The target is dihydrofolate reductase from Actinomycetes.

Target sequence: MIGLIWAQSSTGVIGSDGKLPWHLPEDLKHFRALTAGATVLMGRRTWESLPPRFRPLPGRRNLVLSRTPQQDAETFPDLASALAAVAGDVWVIGGAAVYRAALPVADRVEVTEIQERFDGDTYAPSVGRTPDSAGAWQESTTGLHYRFLTWSWI

Starting minibinder: QEITVEEMEEARKKFKAKFSPVFSRIGMKEEEIDDIFRRYFTVAMMIADTKEEAERLMEEALEEFLEEAQ

Every structure described here was computed, and every effect on binding comes from a calculation on the modelled interface rather than from an experiment.

The first design combined I3L+V5L+D49E+L57A, and predicted binding was weaker than for the starting binder. In the loop after the binder's second helix, D49 had formed a salt bridge with target R32, which the longer glutamate only grazed. L5 kept valine's contacts with target P25 and E26 but lost T141. The broken bridge may have mattered, though the edits could not be separated.

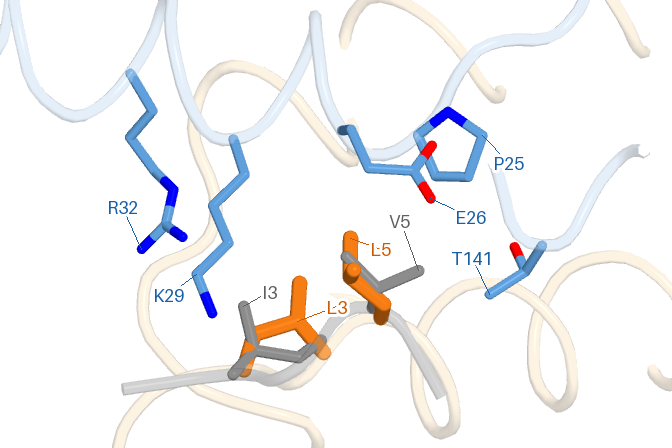
V5L and I3L near target P25, E26, K29 and R32, with old side chains gray, new ones orange and target residues blue. The close-ups each come from a single predicted structure, whose polar contacts are dashed; the text follows the consensus of the predictions, so the two can differ.

I47D, also made on the starting binder, was far less likely to bind, by the model. At the end of the second helix, I47 had rested against target F54 and P58. The aspartate version could not be placed reliably, but a charge on that nonpolar surface would probably give up water and get little in return.

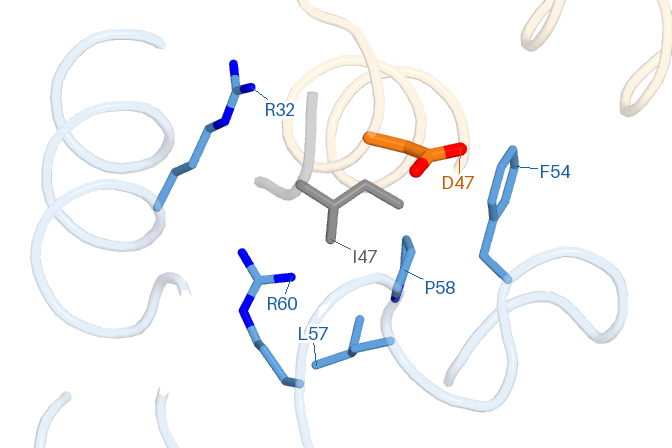
I47D with target F54, L57, P58 and R60.

With V5F+R39Y+D49N+A61G, predicted affinity decreased sharply. The edits touched the binder's packing on target P25, its hydrogen bond to the S49 backbone, its salt bridge with R32 and its contact with R53 and F54. No trustworthy structure emerged to show which mattered most.

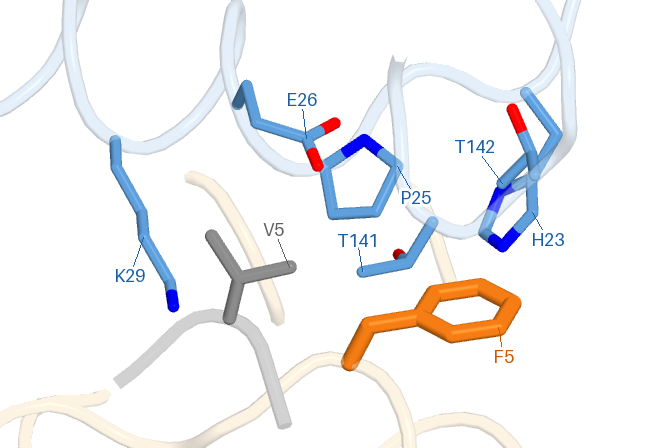
V5F with target H23, P25, E26 and K29.

E64Y was predicted to destabilize the complex. In the binder's third helix, E64 had only brushed target R53. The tyrosine's placement was uncertain, so the contacts gave no explanation, although losing a negative charge near an arginine could have contributed.

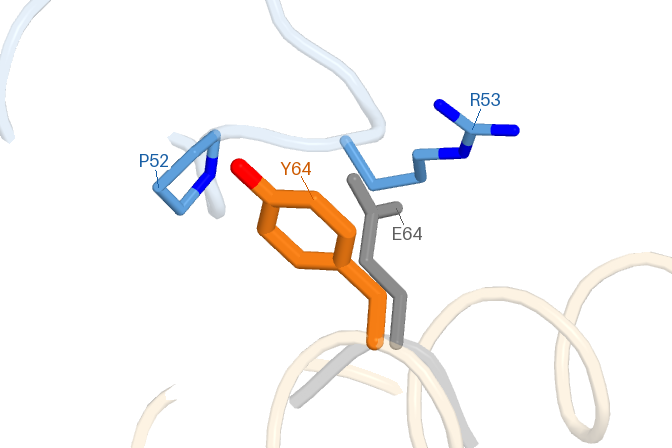
E64Y beside target P52 and R53.

E2L+D35S+R38Y+E64D left predicted binding about the same. The binder lost its salt bridges from E2 to target R32 and from D35 to target K19, while D64 gained one with target R53. L2 moved onto target P25 and E26, and Y38 traded a hydrogen bond to the target's L20 backbone for packing on H23. Gains and losses may have cancelled, and the starting binder was retained.

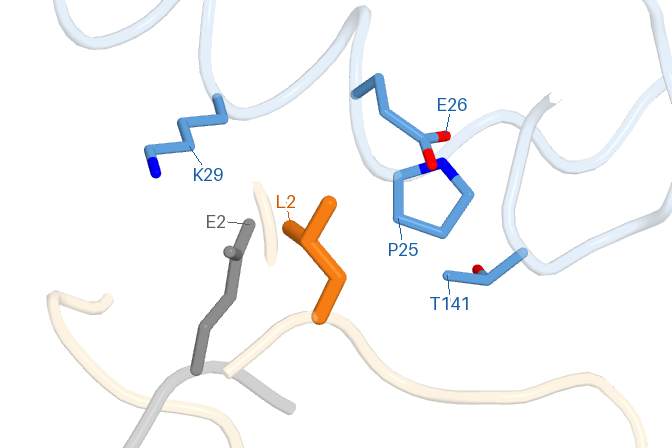
E2L with target P25, E26 and K29, the old binder overlaid on the new pose.

R39H increased predicted affinity and became the best design so far. In the second helix, arginine had hydrogen-bonded to the backbone of target S49. Histidine kept that bond and also lay against target K19 and P51, while binder T42 and V43 picked up target L20 and L50. A compact ring that both bonds and packs seemed to suit this spot, even though binder D35 lost its salt bridge.

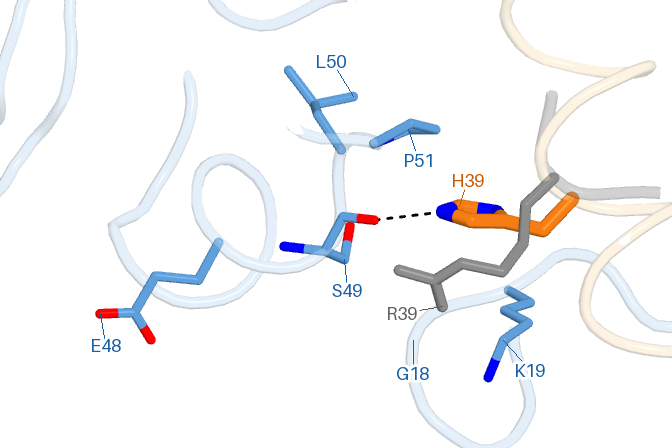
R39H among target K19, S49, L50 and P51.

Adding I47M+A48Q+E60W+A61Q to that design made predicted binding much weaker. Binder I47 had nestled among target F54, L57, P58 and R60, the backbone of A48 had bonded to target R32, and E60 and A61 had met target R53. Crowding or the loss of E60's salt bridge could have been responsible, but the new arrangement was too uncertain to tell.

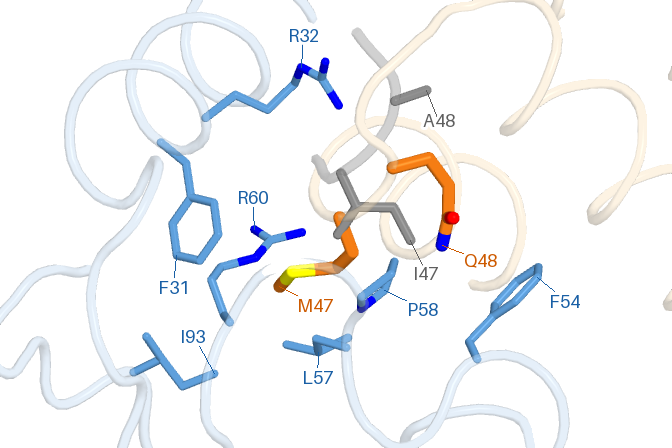
I47M and A48Q near target R32, F54, L57, P58 and R60.

A48Y alone was predicted to destabilize the complex severely. This loop alanine had bonded to target R32 through its backbone, which requires no large side chain. The tyrosine version had no dependable structure, so a shortage of room was only a possible reason.

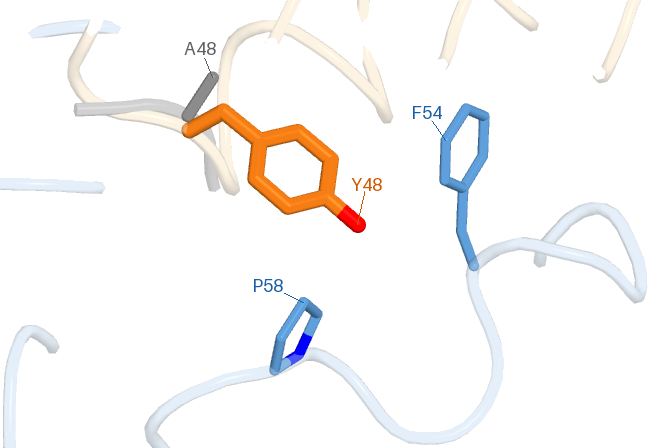
A48Y near target F54 and P58.

Next came E2L+V5L+D35N+R38H, which was more likely to bind, by the model, and joined R39H in the best design so far. H38 preserved arginine's hydrogen bond to the backbone of target L20, and also bonded to and packed against target H23. N35 leaned on target K19. Near the binder's N-terminus, L2 exchanged the salt bridge with target R32 for contact with P25 and E26, while L5 shifted to target T142. The histidine's fit was a plausible contributor, but no edit was tested alone.

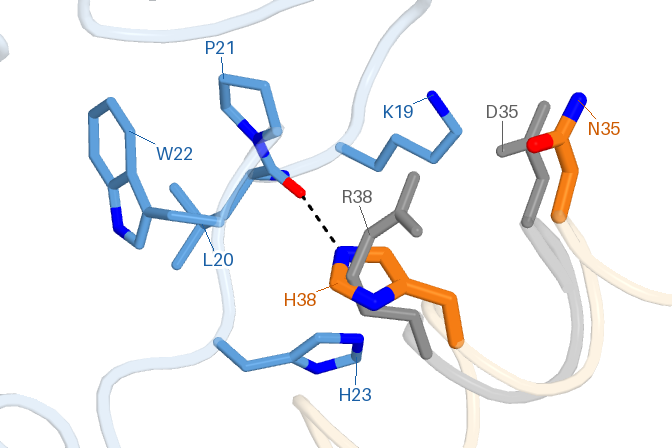
R38H and D35N along target K19, L20, P21, W22 and H23.

Predicted affinity decreased with D49P. The aspartate's salt bridge to target R32 disappeared, and proline hardly reached that residue. Since glutamate had also lost the bridge in the first design, both the charge and the short reach of aspartate may have mattered.

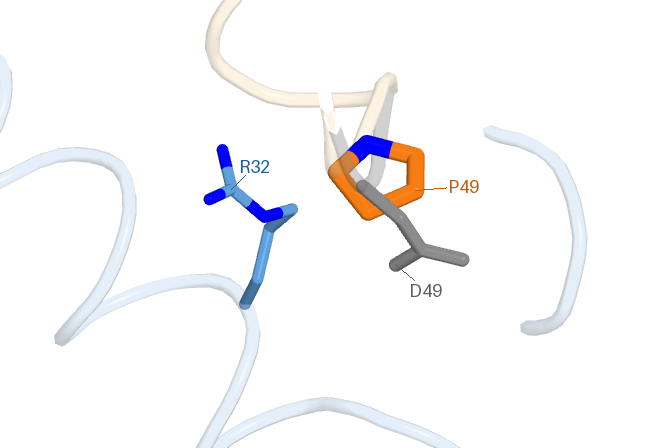
D49P beside target R32.

Y40F gave weaker predicted binding. Both rings, on the binder's second helix, packed against target P51, although binder T42 lost touch with target L20. The deleted hydroxyl had no identified bond to the target, so its role remained unclear.

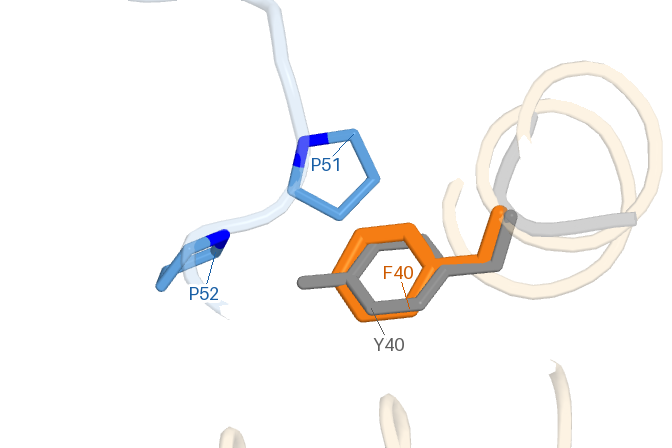
Y40F beside target P51 and P52.

I3L was predicted to stabilize the complex and was carried forward into the best design so far. In the N-terminal loop, I3 had packed on target P25 and made a backbone hydrogen bond to T141, whereas L3 merely skimmed target K29. Meanwhile, binder L5 settled onto target P25 and E26, displacing L2, and M8 returned to P25. The benefit probably came from reseating the first helix. The same edit had been part of the unsuccessful first design, where different neighbours or the other edits may have masked it.

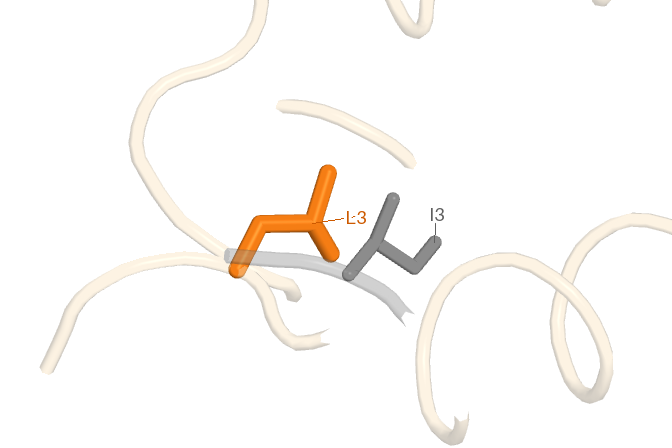
I3L, with the old binder overlaid on the new pose.

R12Q+H39V+Y40F+A61Y made the binder far less likely to bind, by the model. R12 had lain against target H23, H39 and Y40 against target P51, and A61 against target R53 and F54. Valine cannot supply a side-chain hydrogen bond to target S49, and tyrosine needs much more space than alanine. Without a credible structure, both remained conjectures.

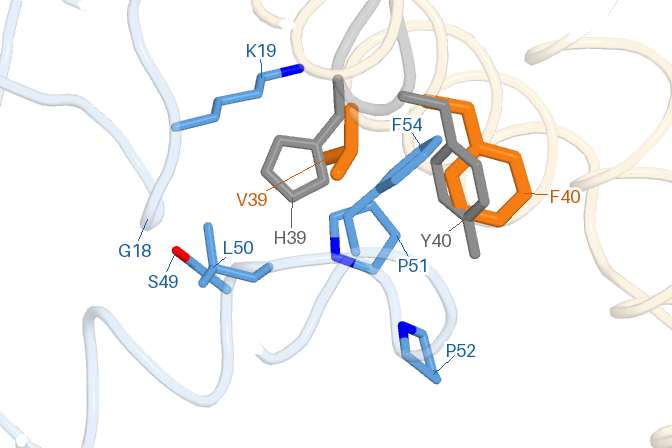
H39V and Y40F near target K19, S49, P51 and F54.

Y40F was then tried alone on the design containing L3, and predicted affinity decreased. The ring again stayed on target P51. The contacts still offered no reason, but the preference for tyrosine had now held in two backgrounds.

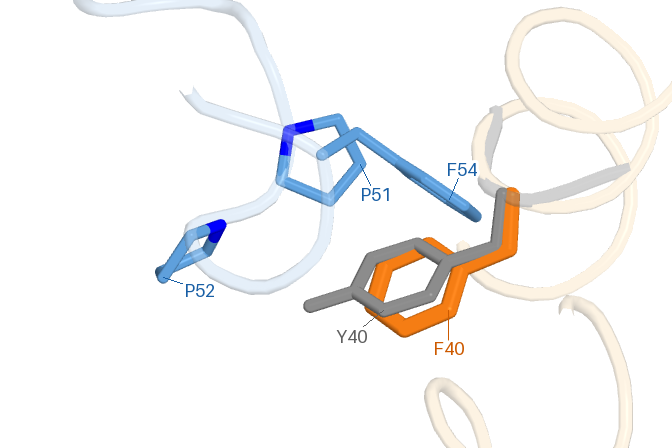
Y40F with target P51, P52 and F54.

For M8F, predicted binding was far weaker. Methionine in the first helix had fitted against target P25 and L28, whereas phenylalanine lay on target H23. Binder R12 lost H23, and L5 lost target P25 and E26. The rigid ring apparently could not use the space that a flexible chain had filled, and dislodged the helix.

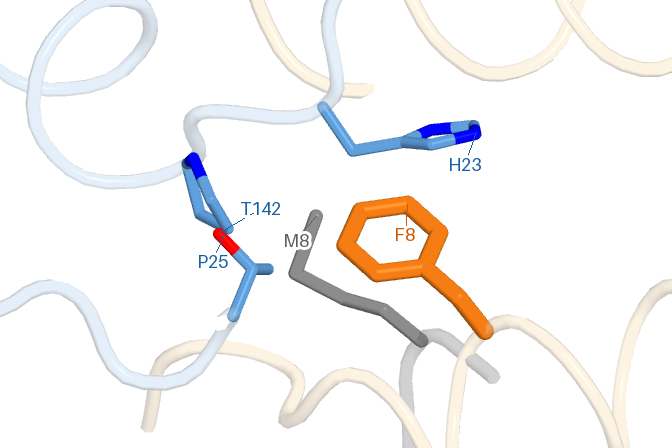
M8F with target H23, P25 and T142, the old binder overlaid on the new pose.

E64K was predicted to destabilize the complex strongly. By this stage, binder E64 packed on target R53 and hydrogen-bonded to its backbone. Lysine touched target P52 and R53 but lost the bond, and brought a positive charge near the arginine, which was probably unfavorable. The first helix also lost its L5 contacts with target P25 and E26.

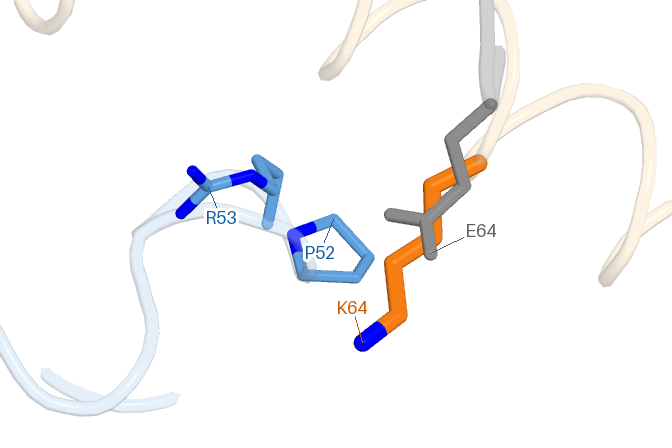
E64K beside target P52 and R53.

When A48Y was made on the best design so far, predicted affinity decreased greatly. This time the tyrosine could be placed, keeping the backbone bond to target R32 and adding contacts with target F54 and P58. However, binder E64 came away from target R53. The ring may have wedged the partners apart, a reminder that added contacts can cost existing ones.

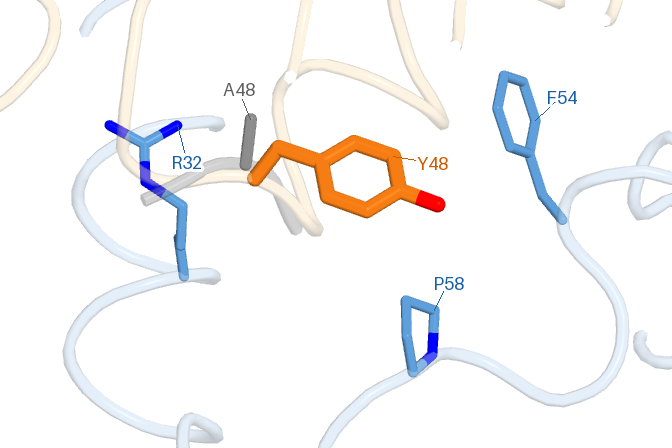
A48Y with target R32, F54 and P58.

E60D made no appreciable difference to predicted binding and was not kept. Both acids, on the third helix, packed against target R53 and formed a salt bridge with it, suggesting that this position tolerated either length.

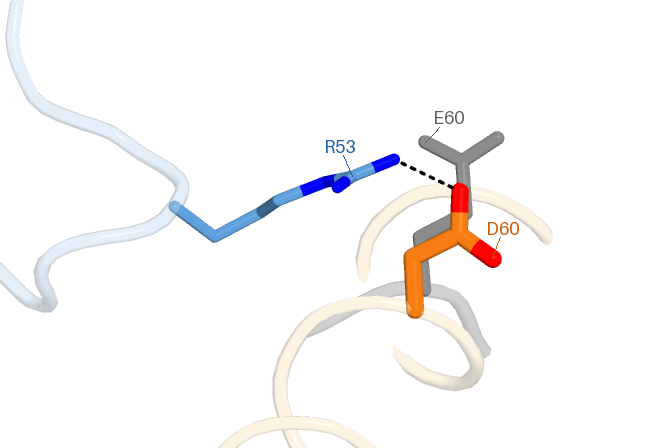
E60D beside target R53.

The best design overall carried E2L+I3L+V5L+D35N+R38H+R39H. Its predicted binding was much stronger than that of the starting binder, and its interface was modelled with confidence.

Final sequence: QLLTLEEMEEARKKFKAKFSPVFSRIGMKEEEIDNIFHHYFTVAMMIADTKEEAERLMEEALEEFLEEAQ

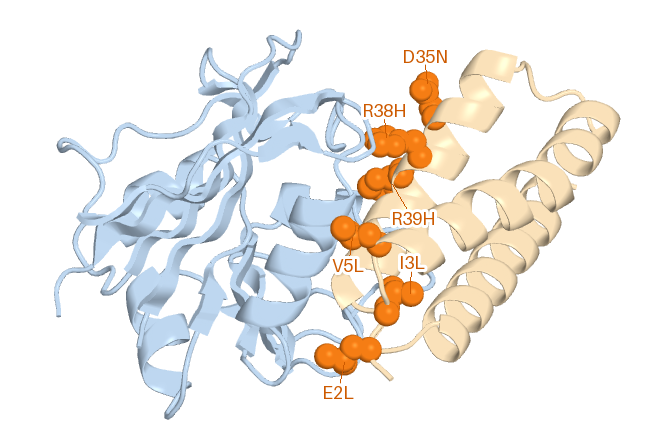
The final complex, with the target pale blue, the binder pale orange and the side chains that differ from the start as orange spheres.

Against this target, the predictions favored a second helix with polar rings at one end and nonpolar side chains at the other. Binder H38 and H39 combined packing with hydrogen bonds to the target backbone at L20, W22 and S49, and position 40, on target P51, did better with tyrosine than phenylalanine. Binder V43, A44 and I47 covered target F54, while M45 and M46 met target L28, although of these only I47 was varied. In the first helix, L5 and a flexible M8 sat on target P25, apparently helped by leucine at position 3.

Around this core, the predictions favored acids facing the target's arginines: aspartate at binder position 49 for R32, either acid at 60 for R53, and an acid at 64 close by. They argued against a charge at 47, a bulky ring at 8 or 48, proline at 49, and lysine or tyrosine at 64.